# Substitutions in a minibinder against a YmdB family metallophosphoesterase

The target is a YmdB family metallophosphoesterase from Campylobacterales.

Target sequence: KGIYETIIMGQKVAILNLMGHYTMPMVDNPFTMIVEEVALLRSRGFKHIIIDMHAEASSEKQALLHMLGEDVSAILGTHTHVGTDDLRIVDGCCYITDVGLTGCRDGVIGMKEDVPLRRFLTGLGGHFDVPDTCKTVLQMVVFELDEDGACIGAEKIKIYDDNPKIVTQAWIE

Starting binder: MSPLLRRVLEEIREELARYDGDNLRVVDMYIHFEDDEDDESVFFFVRTKDGRRFYFVVHIARV

Folding the sequences together gives this model.
């Protein structure tokens, strides 16, 4: 579990990378710890706070939205690789149960490639490799935050292979 | 640059053209690598000349 902090043109931005409850069974209430971490970030002047929740259970992701939605800018689920249709903005928080994968959508046996993707935009050797025979999908969430960290617009973009893109607007609640 | 990354960057450019007639740029990028899988969340931090704040995210995975 990690926190990434940066300053972009004077704006403090944090990304909290969280994993599902089954990977942290040692604590009585892991959600209490996360609430405290968000409060600490806010006390340090962070208004743009994004949670990247890598978890299988959608109930954990939705619990975070209930507990933290008014205090964070976005809660974006990952792990299942199956993108969901539930992109929405709830009281200024961008939420989606699963962003979905970008990459090979037909990753059938024998087509895996072991490439360290963290390096694909760095100097030498940084690139994203996709097998030539792979069927691809691109799934991307875009959201806009105001100065105070409230999400004021969001949409999801999905592209299968070279087909025309599919754009879904967030439902605002 | 891989074809998939190129397509991601092209889509970011196209989406931003709908919101801002001025030049736009990726100001920063953050990559989180999942130790247990070949998964990465990649965030693109985008700012426009008039101060709008866009965030793009993709989750790159192999199966």
């Amino acid at each position: 579990k990690g926190i990434y902090e940066t300053i972009i043109m004077g704006q403090k931005v944090a990304i909290l990378n969280l994993m599902g409850h089954y990977t942290m069974p040692m604590v009585d209430n892991p959600f209490t710890m996360i609430v405290e971490e968000v409060a600490l970030l806010r006390s340090r002047g962070f208004k743009h706070i994004i949670i990247d929740m890598h978890a299988e259970a959608s109930s954990e992701k939705q619990a975070l939205l209930h507990m933290l939605g008014e205090d964070v800018s976005a809660i974006l689920g990952t792990h299942t690789h199956v993108g969901t249709d539930d992109l929405r903005i709830v009281d200024g928080c961008c939420y989606i149960t699963d962003v979905g994968l970008t990459g090979c959508r037909d990753g059938v046996i024998g087509m895996k490639e072991d490439v360290p993707l963290r390096r694909f935009l760095t100097g030498l050797g940084g690139h994203f490799d996709v097998p030539d025979t792979c069927k691809t999908v691109l799934q991307m969430v875009v959201f806009e935050l105001d100065e105070d960290g409230a999400c004021i617009g969001a949409e999801k973009i999905k592209i299968y292979d070279d087909n025309p893109k599919i754009v879904t607007q967030a439902w605002i609640e | 640059m891989s074809p998939l990354l190129r397509r991601v960057l092209e889509e970011i450019r196209e989406e931003l053209a709908r919101y801002d007639g001025d030049n736009l740029r990726v100001v920063d990028m953050y990559i989180h690598f999942e130790d247990d899988e070949d998964d990465e969340s990649v965030f693109f931090f985008v700012r426009t000349k008039d101060g709008r704040r866009f965030y793009f995210v993709v989750h790159i995975a192999r199966v």

All structures and binding effects here are computed predictions, not experimental findings.

1. What should we expect from H32V with E37P? Binding is likely comparable to the start, which remains the working design. Val32 trades histidine's contact with target Asn17 for Tyr4 and Ile15, a reasonable setting for a small hydrophobic group. Binder loop residue Glu37 only grazes the target, so proline has little contact to lose.

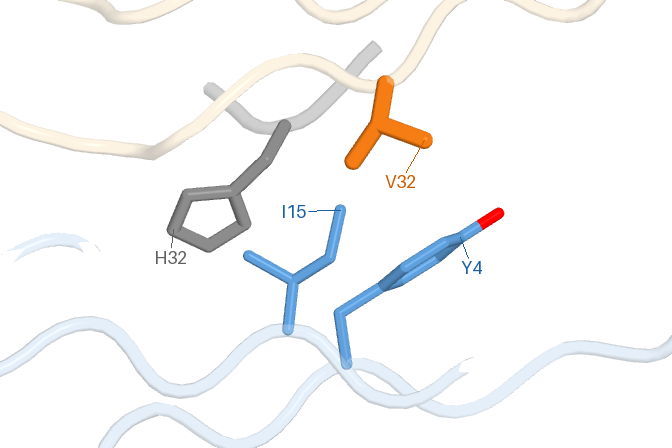
H32V near target Tyr4 and Ile15, with the old binder overlaid on the new pose, the old side chain gray, the new one orange and target residues blue. Each close-up shows one of several predicted models, with close polar atoms joined by dashes; the discussion ignores those that don't recur across predictions.

2. What happens to binding with R18K and Y55F? It is predicted to stay put, so neither is kept. On the binder's helix, Lys18 preserves the salt bridge to target Glu155. On its third strand, Phe55 loses contact with target His48 but still lies against Ile50, Phe143 and Leu145, suggesting that the ring matters more than the hydroxyl.

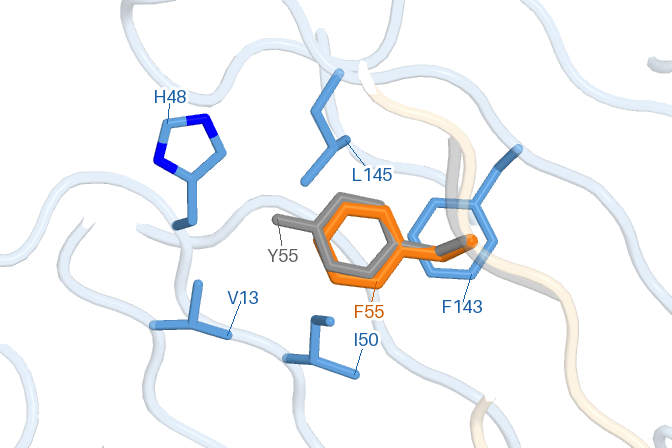
Y55F with target His48, Ile50, Phe143 and Leu145.

3. Is a design with Y30V and D39T better, worse or the same? About the same in the model, and the working design stands. Val30 gives up tyrosine's contacts with target Tyr4, Ile15 and Asn17, while Thr39 exchanges a hydrogen bond to target His81 for contact with Leu101. The binder repositions, and its His32 reaches target Ile15, perhaps compensating.

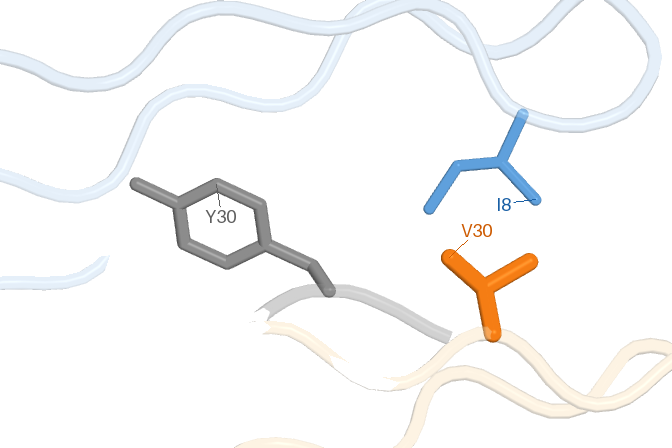
Y30V near target Ile8, with the old binder overlaid on the new pose.

4. How does E15T with F45I compare in affinity? It is predicted to outperform the start and becomes the working design. Thr15 loses a salt bridge to target Lys165, but removes a negative charge beside Glu155 and adds contact with Val142. Binder Tyr19 now hydrogen-bonds to that glutamate. Ile45 keeps only target Ile8 of phenylalanine's partners. Relieved repulsion is a plausible explanation, though neither substitution is tested alone.

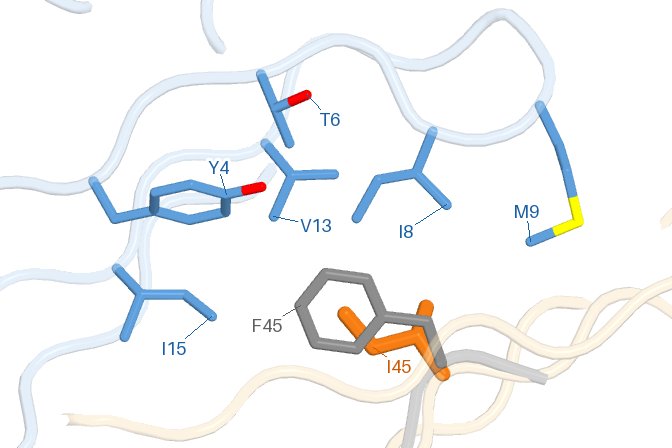
F45I with target Tyr4, Thr6, Ile8 and Ile15.

5. What is the likely effect of E34I with R53T? Predicted binding is comparable, and both are set aside. Ile34 removes a negative charge near target Asp52 and reaches Ile15. Thr53 retains the backbone pairing with target Leu145 but loses arginine's hydrogen bonds to the backbone of Ile8 and Met9. A gain and a loss may be cancelling.

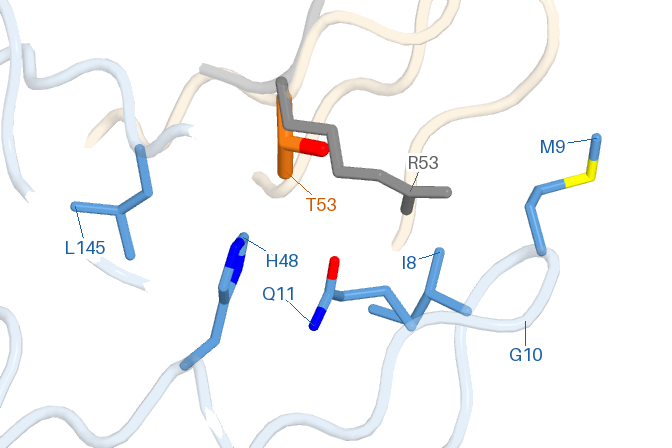
R53T with target Ile8, Met9, Gln11, His48 and Leu145.

6. What do E11D and E14D do to binding? It decreases in the prediction, so the glutamates stay. Both extend from the binder's helix to form salt bridges with target Lys165. Aspartate has the same charge but is one carbon shorter, apparently too short here: both bridges disappear and the binder moves.

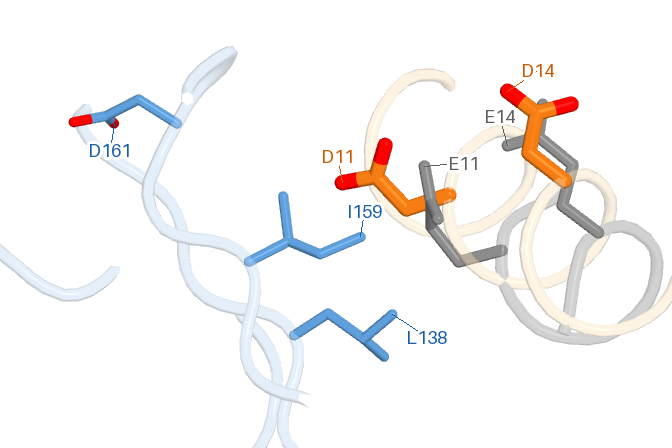
E11D and E14D near target Leu138, Ile159 and Asp161, with the old binder overlaid on the new pose.

7. Does E34I with H59N bind better, worse or the same? Better, the model says, and this becomes the working design. Ile34 again replaces a carboxylate near target Asp52 with hydrophobic contact to Ile15. On the binder's third strand, Asn59 keeps histidine's contacts with target Thr78 and the Thr102 backbone, and adds Val99. E34I brought no net gain alongside R53T, so the credit cannot go to isoleucine alone.

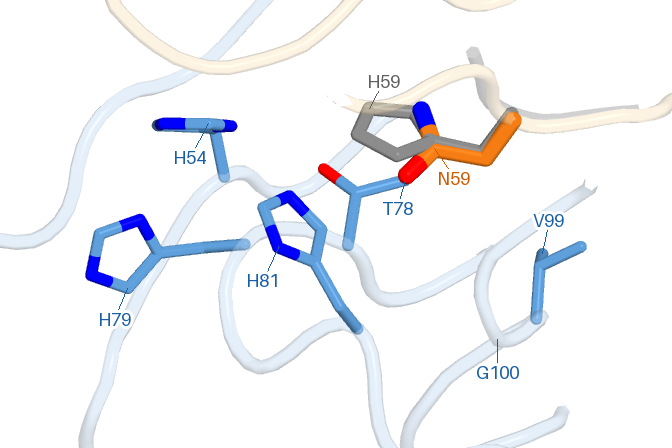
H59N with target Thr78, His81 and Val99.

8. How does S41D with R53T measure up? Its predicted affinity falls short, and it is dropped. Binder Ser41 hydrogen-bonds to target Asp52, whereas aspartate sets two negative charges together. Thr53 again sheds its side-chain hydrogen bonds. Since R53T was tolerated in design 5, the charge clash is the likelier cause.

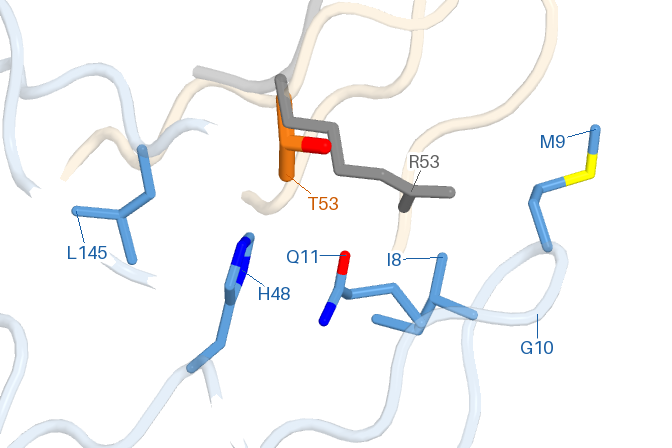
R53T beside target Ile8, Met9, Gln11 and His48.

9. What is expected of A61E with V63N? Binding is likely unchanged, as is the working design. Glu61 rests against target His81, as alanine did. Asn63, the binder's last residue, lets go of target Ile109 and Gly110, which suggests that this terminal contact contributes little.

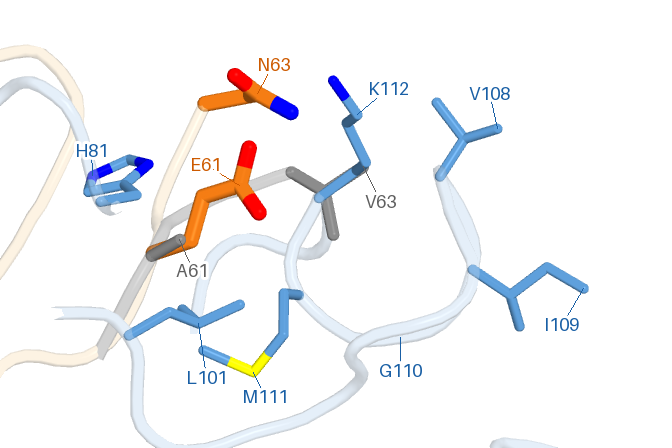
A61E and V63N near target His81, Ile109 and Gly110.

10. What happens with I34G and R47E? Modelled binding decreases, and neither carries forward. Gly34 loses isoleucine's contacts with target Ile15, Asn17 and Asp52, and the binder settles differently. Glu47 still touches target Met9 despite the reversed charge. The lost packing, together with glycine's tendency to loosen a strand, may explain the decline.

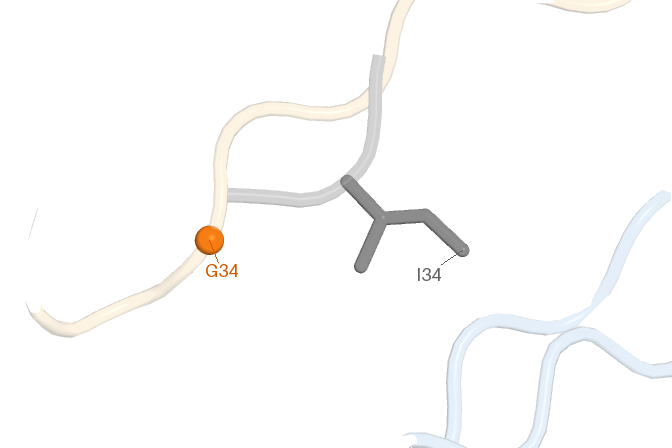
I34G, with the old binder overlaid on the new pose and no target residue close enough to draw.

11. Is D28K with S41D better, worse or the same? Far worse by prediction, so it is discarded. Asp41 again crowds target Asp52 with a like charge, and Lys28 moves from target Met9 to Ile8. The binder is displaced, and its Leu4 and Leu5 leave target Phe128. The drop exceeds that of design 8, so lysine may add a cost.

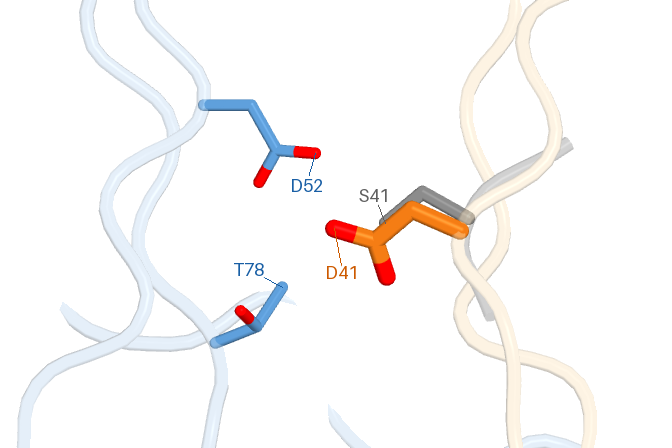
S41D with target Asp52 and Thr78.

12. How does the affinity of E11K with A61L compare? It is predicted to fall far short, and the working design holds. Lys11 forfeits the salt bridge to target Lys165 and pairs with Asp162 instead. Leu61 adds contacts with target Leu101, Gly110, Met111 and Val130, but the binder shifts and its Leu4 loses target Thr102 and Phe128. Charge reversal, added bulk or both could be responsible.

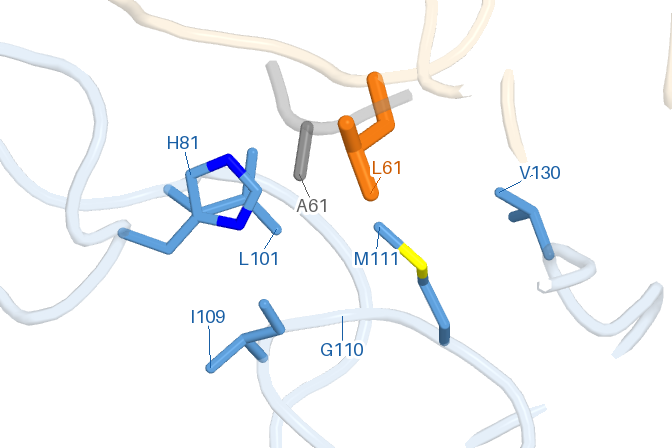
A61L with target His81, Leu101, Gly110, Met111 and Val130.

13. What should R18F with V63L do? Binding is likely impaired, so both are left behind. Phe18 cannot form arginine's salt bridge to target Glu155, and Leu63 loses target Ile109 and Gly110. Design 9 lost those terminal contacts without apparent harm, which points toward the missing charge at binder position 18.

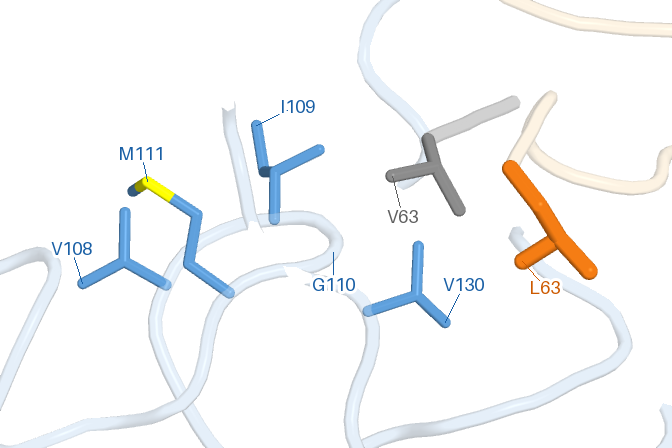
V63L near target Ile109, Gly110 and Met111.

14. What becomes of binding with D35E and N59P? It decreases in the model, and the pair is not adopted. Glu35 loses aspartate's salt bridge to target Arg119. Pro59 keeps target Val99 and the backbone bond to Thr102, but leaves Thr78. Binder Asp38 and Asp39 also lose hydrogen bonds to target histidines, so the disturbance seems to spread.

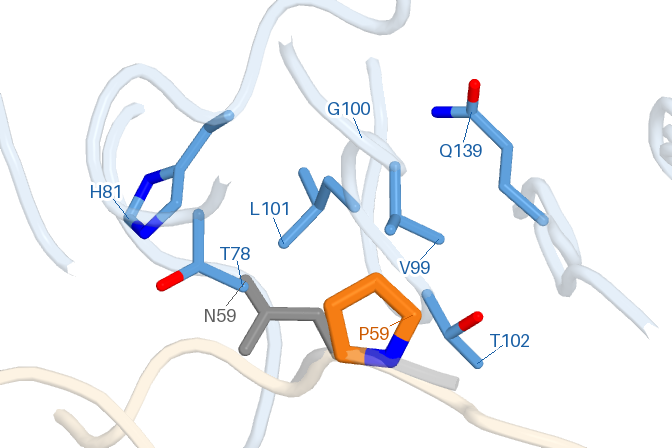
N59P with target Thr78, Val99 and Thr102.

15. Is D36Y with R53L better, worse or the same? The prediction is about the same, so nothing is kept. In a binder loop, Tyr36 replaces a like charge near target Asp52 with a hydrogen bond to it, and also touches Met19. Leu53 preserves the backbone pairing with target Leu145 but loses the bonds to Ile8 and Met9, possibly offsetting any gain.

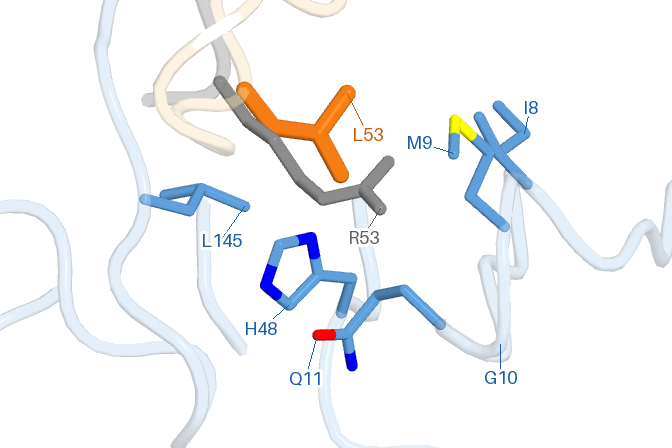
R53L with target Ile8, Met9, Gln11, His48 and Leu145.

16. How does V8W with D28F compare? Its computed affinity falls far below the working design's, which stays. Trp8 keeps valine's contacts with target Phe128 and Leu138 and adds Met140, while Phe28 adds target Ile8 to Met9. These gains do not explain the result, though tryptophan may be too bulky: binder Leu5 and Arg7 each lose a contact.

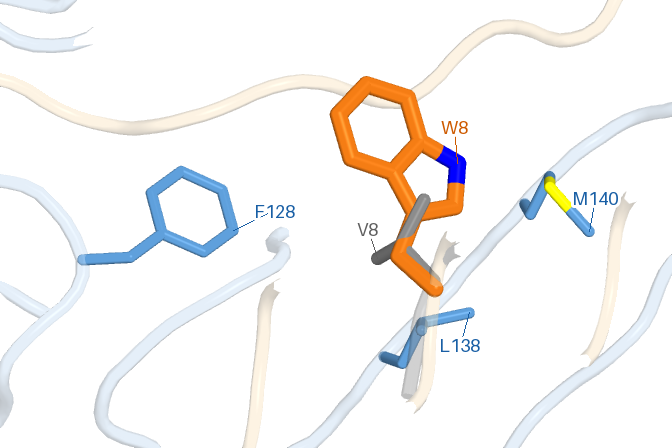
V8W with target Phe128, Leu138 and Met140.

17. What is the expected outcome of E40M with I60M? Binding is likely comparable, and neither is retained. Met40 exchanges a salt bridge to target Arg119 and a hydrogen bond to His127 for contact with Val115. Met60 keeps target Phe128 and swaps His127 for Phe120. New hydrophobic packing may make up for the polar losses.

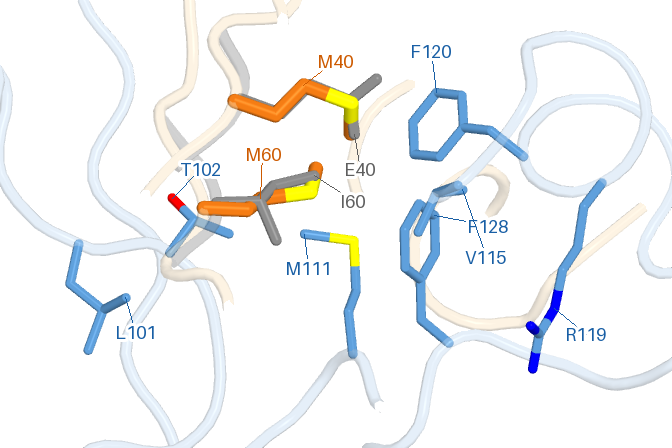
E40M and I60M with target Val115, Arg119, Phe120 and Phe128.

18. What happens to binding with R18H and D39T? It is predicted to decrease, so both are dropped. His18, usually uncharged, loses the salt bridge to target Glu155. Thr39 loses hydrogen bonds to target His54, His81 and the His79 backbone. D39T was tolerated in design 3, but aspartate made fewer bonds then, so either substitution could matter.

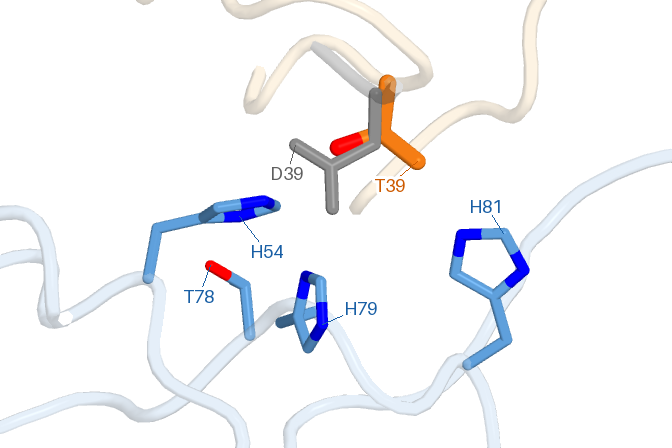
D39T with target His54, His79 and His81.

19. Is S2W with D36Y better, worse or the same? The same, according to the model, leaving the working design intact. Tyr36 again hydrogen-bonds to target Asp52. Trp2 loses serine's bond to the target Phe128 backbone and finds no lasting partner, while binder Leu4 and Leu5 also leave Phe128. Tyrosine's extra contacts again bring no net gain.

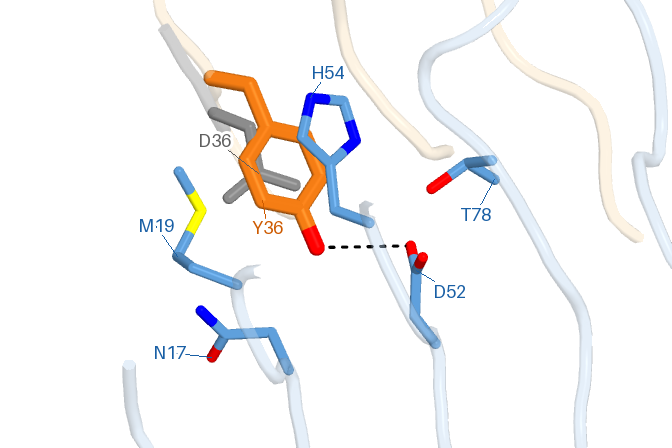
D36Y with target Asn17, Met19, Asp52 and His54.

The best overall is design 7, carrying E15T, E34I, F45I and H59N. It is predicted to bind far better than the start, with a confidently modelled interface.

Final binder: MSPLLRRVLEEIRETLARYDGDNLRVVDMYIHFIDDEDDESVFFIVRTKDGRRFYFVVNIARV

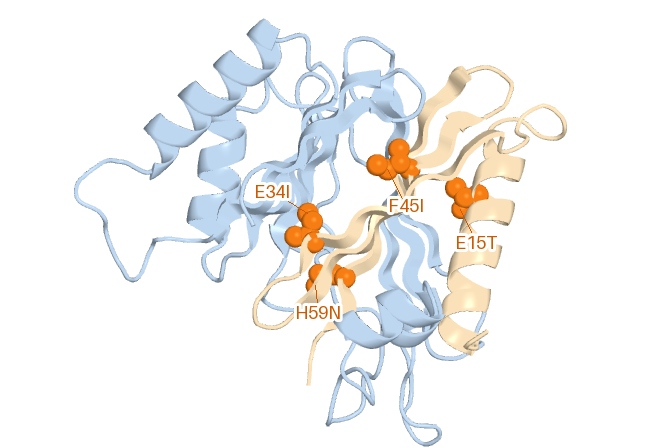
The final complex, with the target pale blue, the binder pale orange and side chains that differ from the start as orange spheres.

The predictions favor a binder whose third strand pairs with the target backbone at Val141, Phe143 and Leu145, with an aromatic ring at binder position 55. Along the helix, they favor aliphatic Leu4, Leu5 and Val8 around target Phe128, glutamates at 11 and 14 long enough to reach target Lys165, and arginine or lysine at 18 for target Glu155.

The improved designs bring in threonine at binder position 15, isoleucine at 34 and 45, and asparagine at 59, always in pairs. Near target Asp52, the models prefer uncharged residues at binder positions 34 and 41, while binder Asp38 and Asp39 hydrogen-bond to the nearby histidines.

The substitutions to avoid, again inferred from pairs, are aspartate at 41, glycine at 34, proline at 59, lysine at 11, shortened acids at 11, 14 or a lengthened one at 35, and loss of the charge at 18. Tryptophan at 8, leucine at 61, and lysine or phenylalanine at 28 also deserve caution, since each appears in a design with a large predicted loss.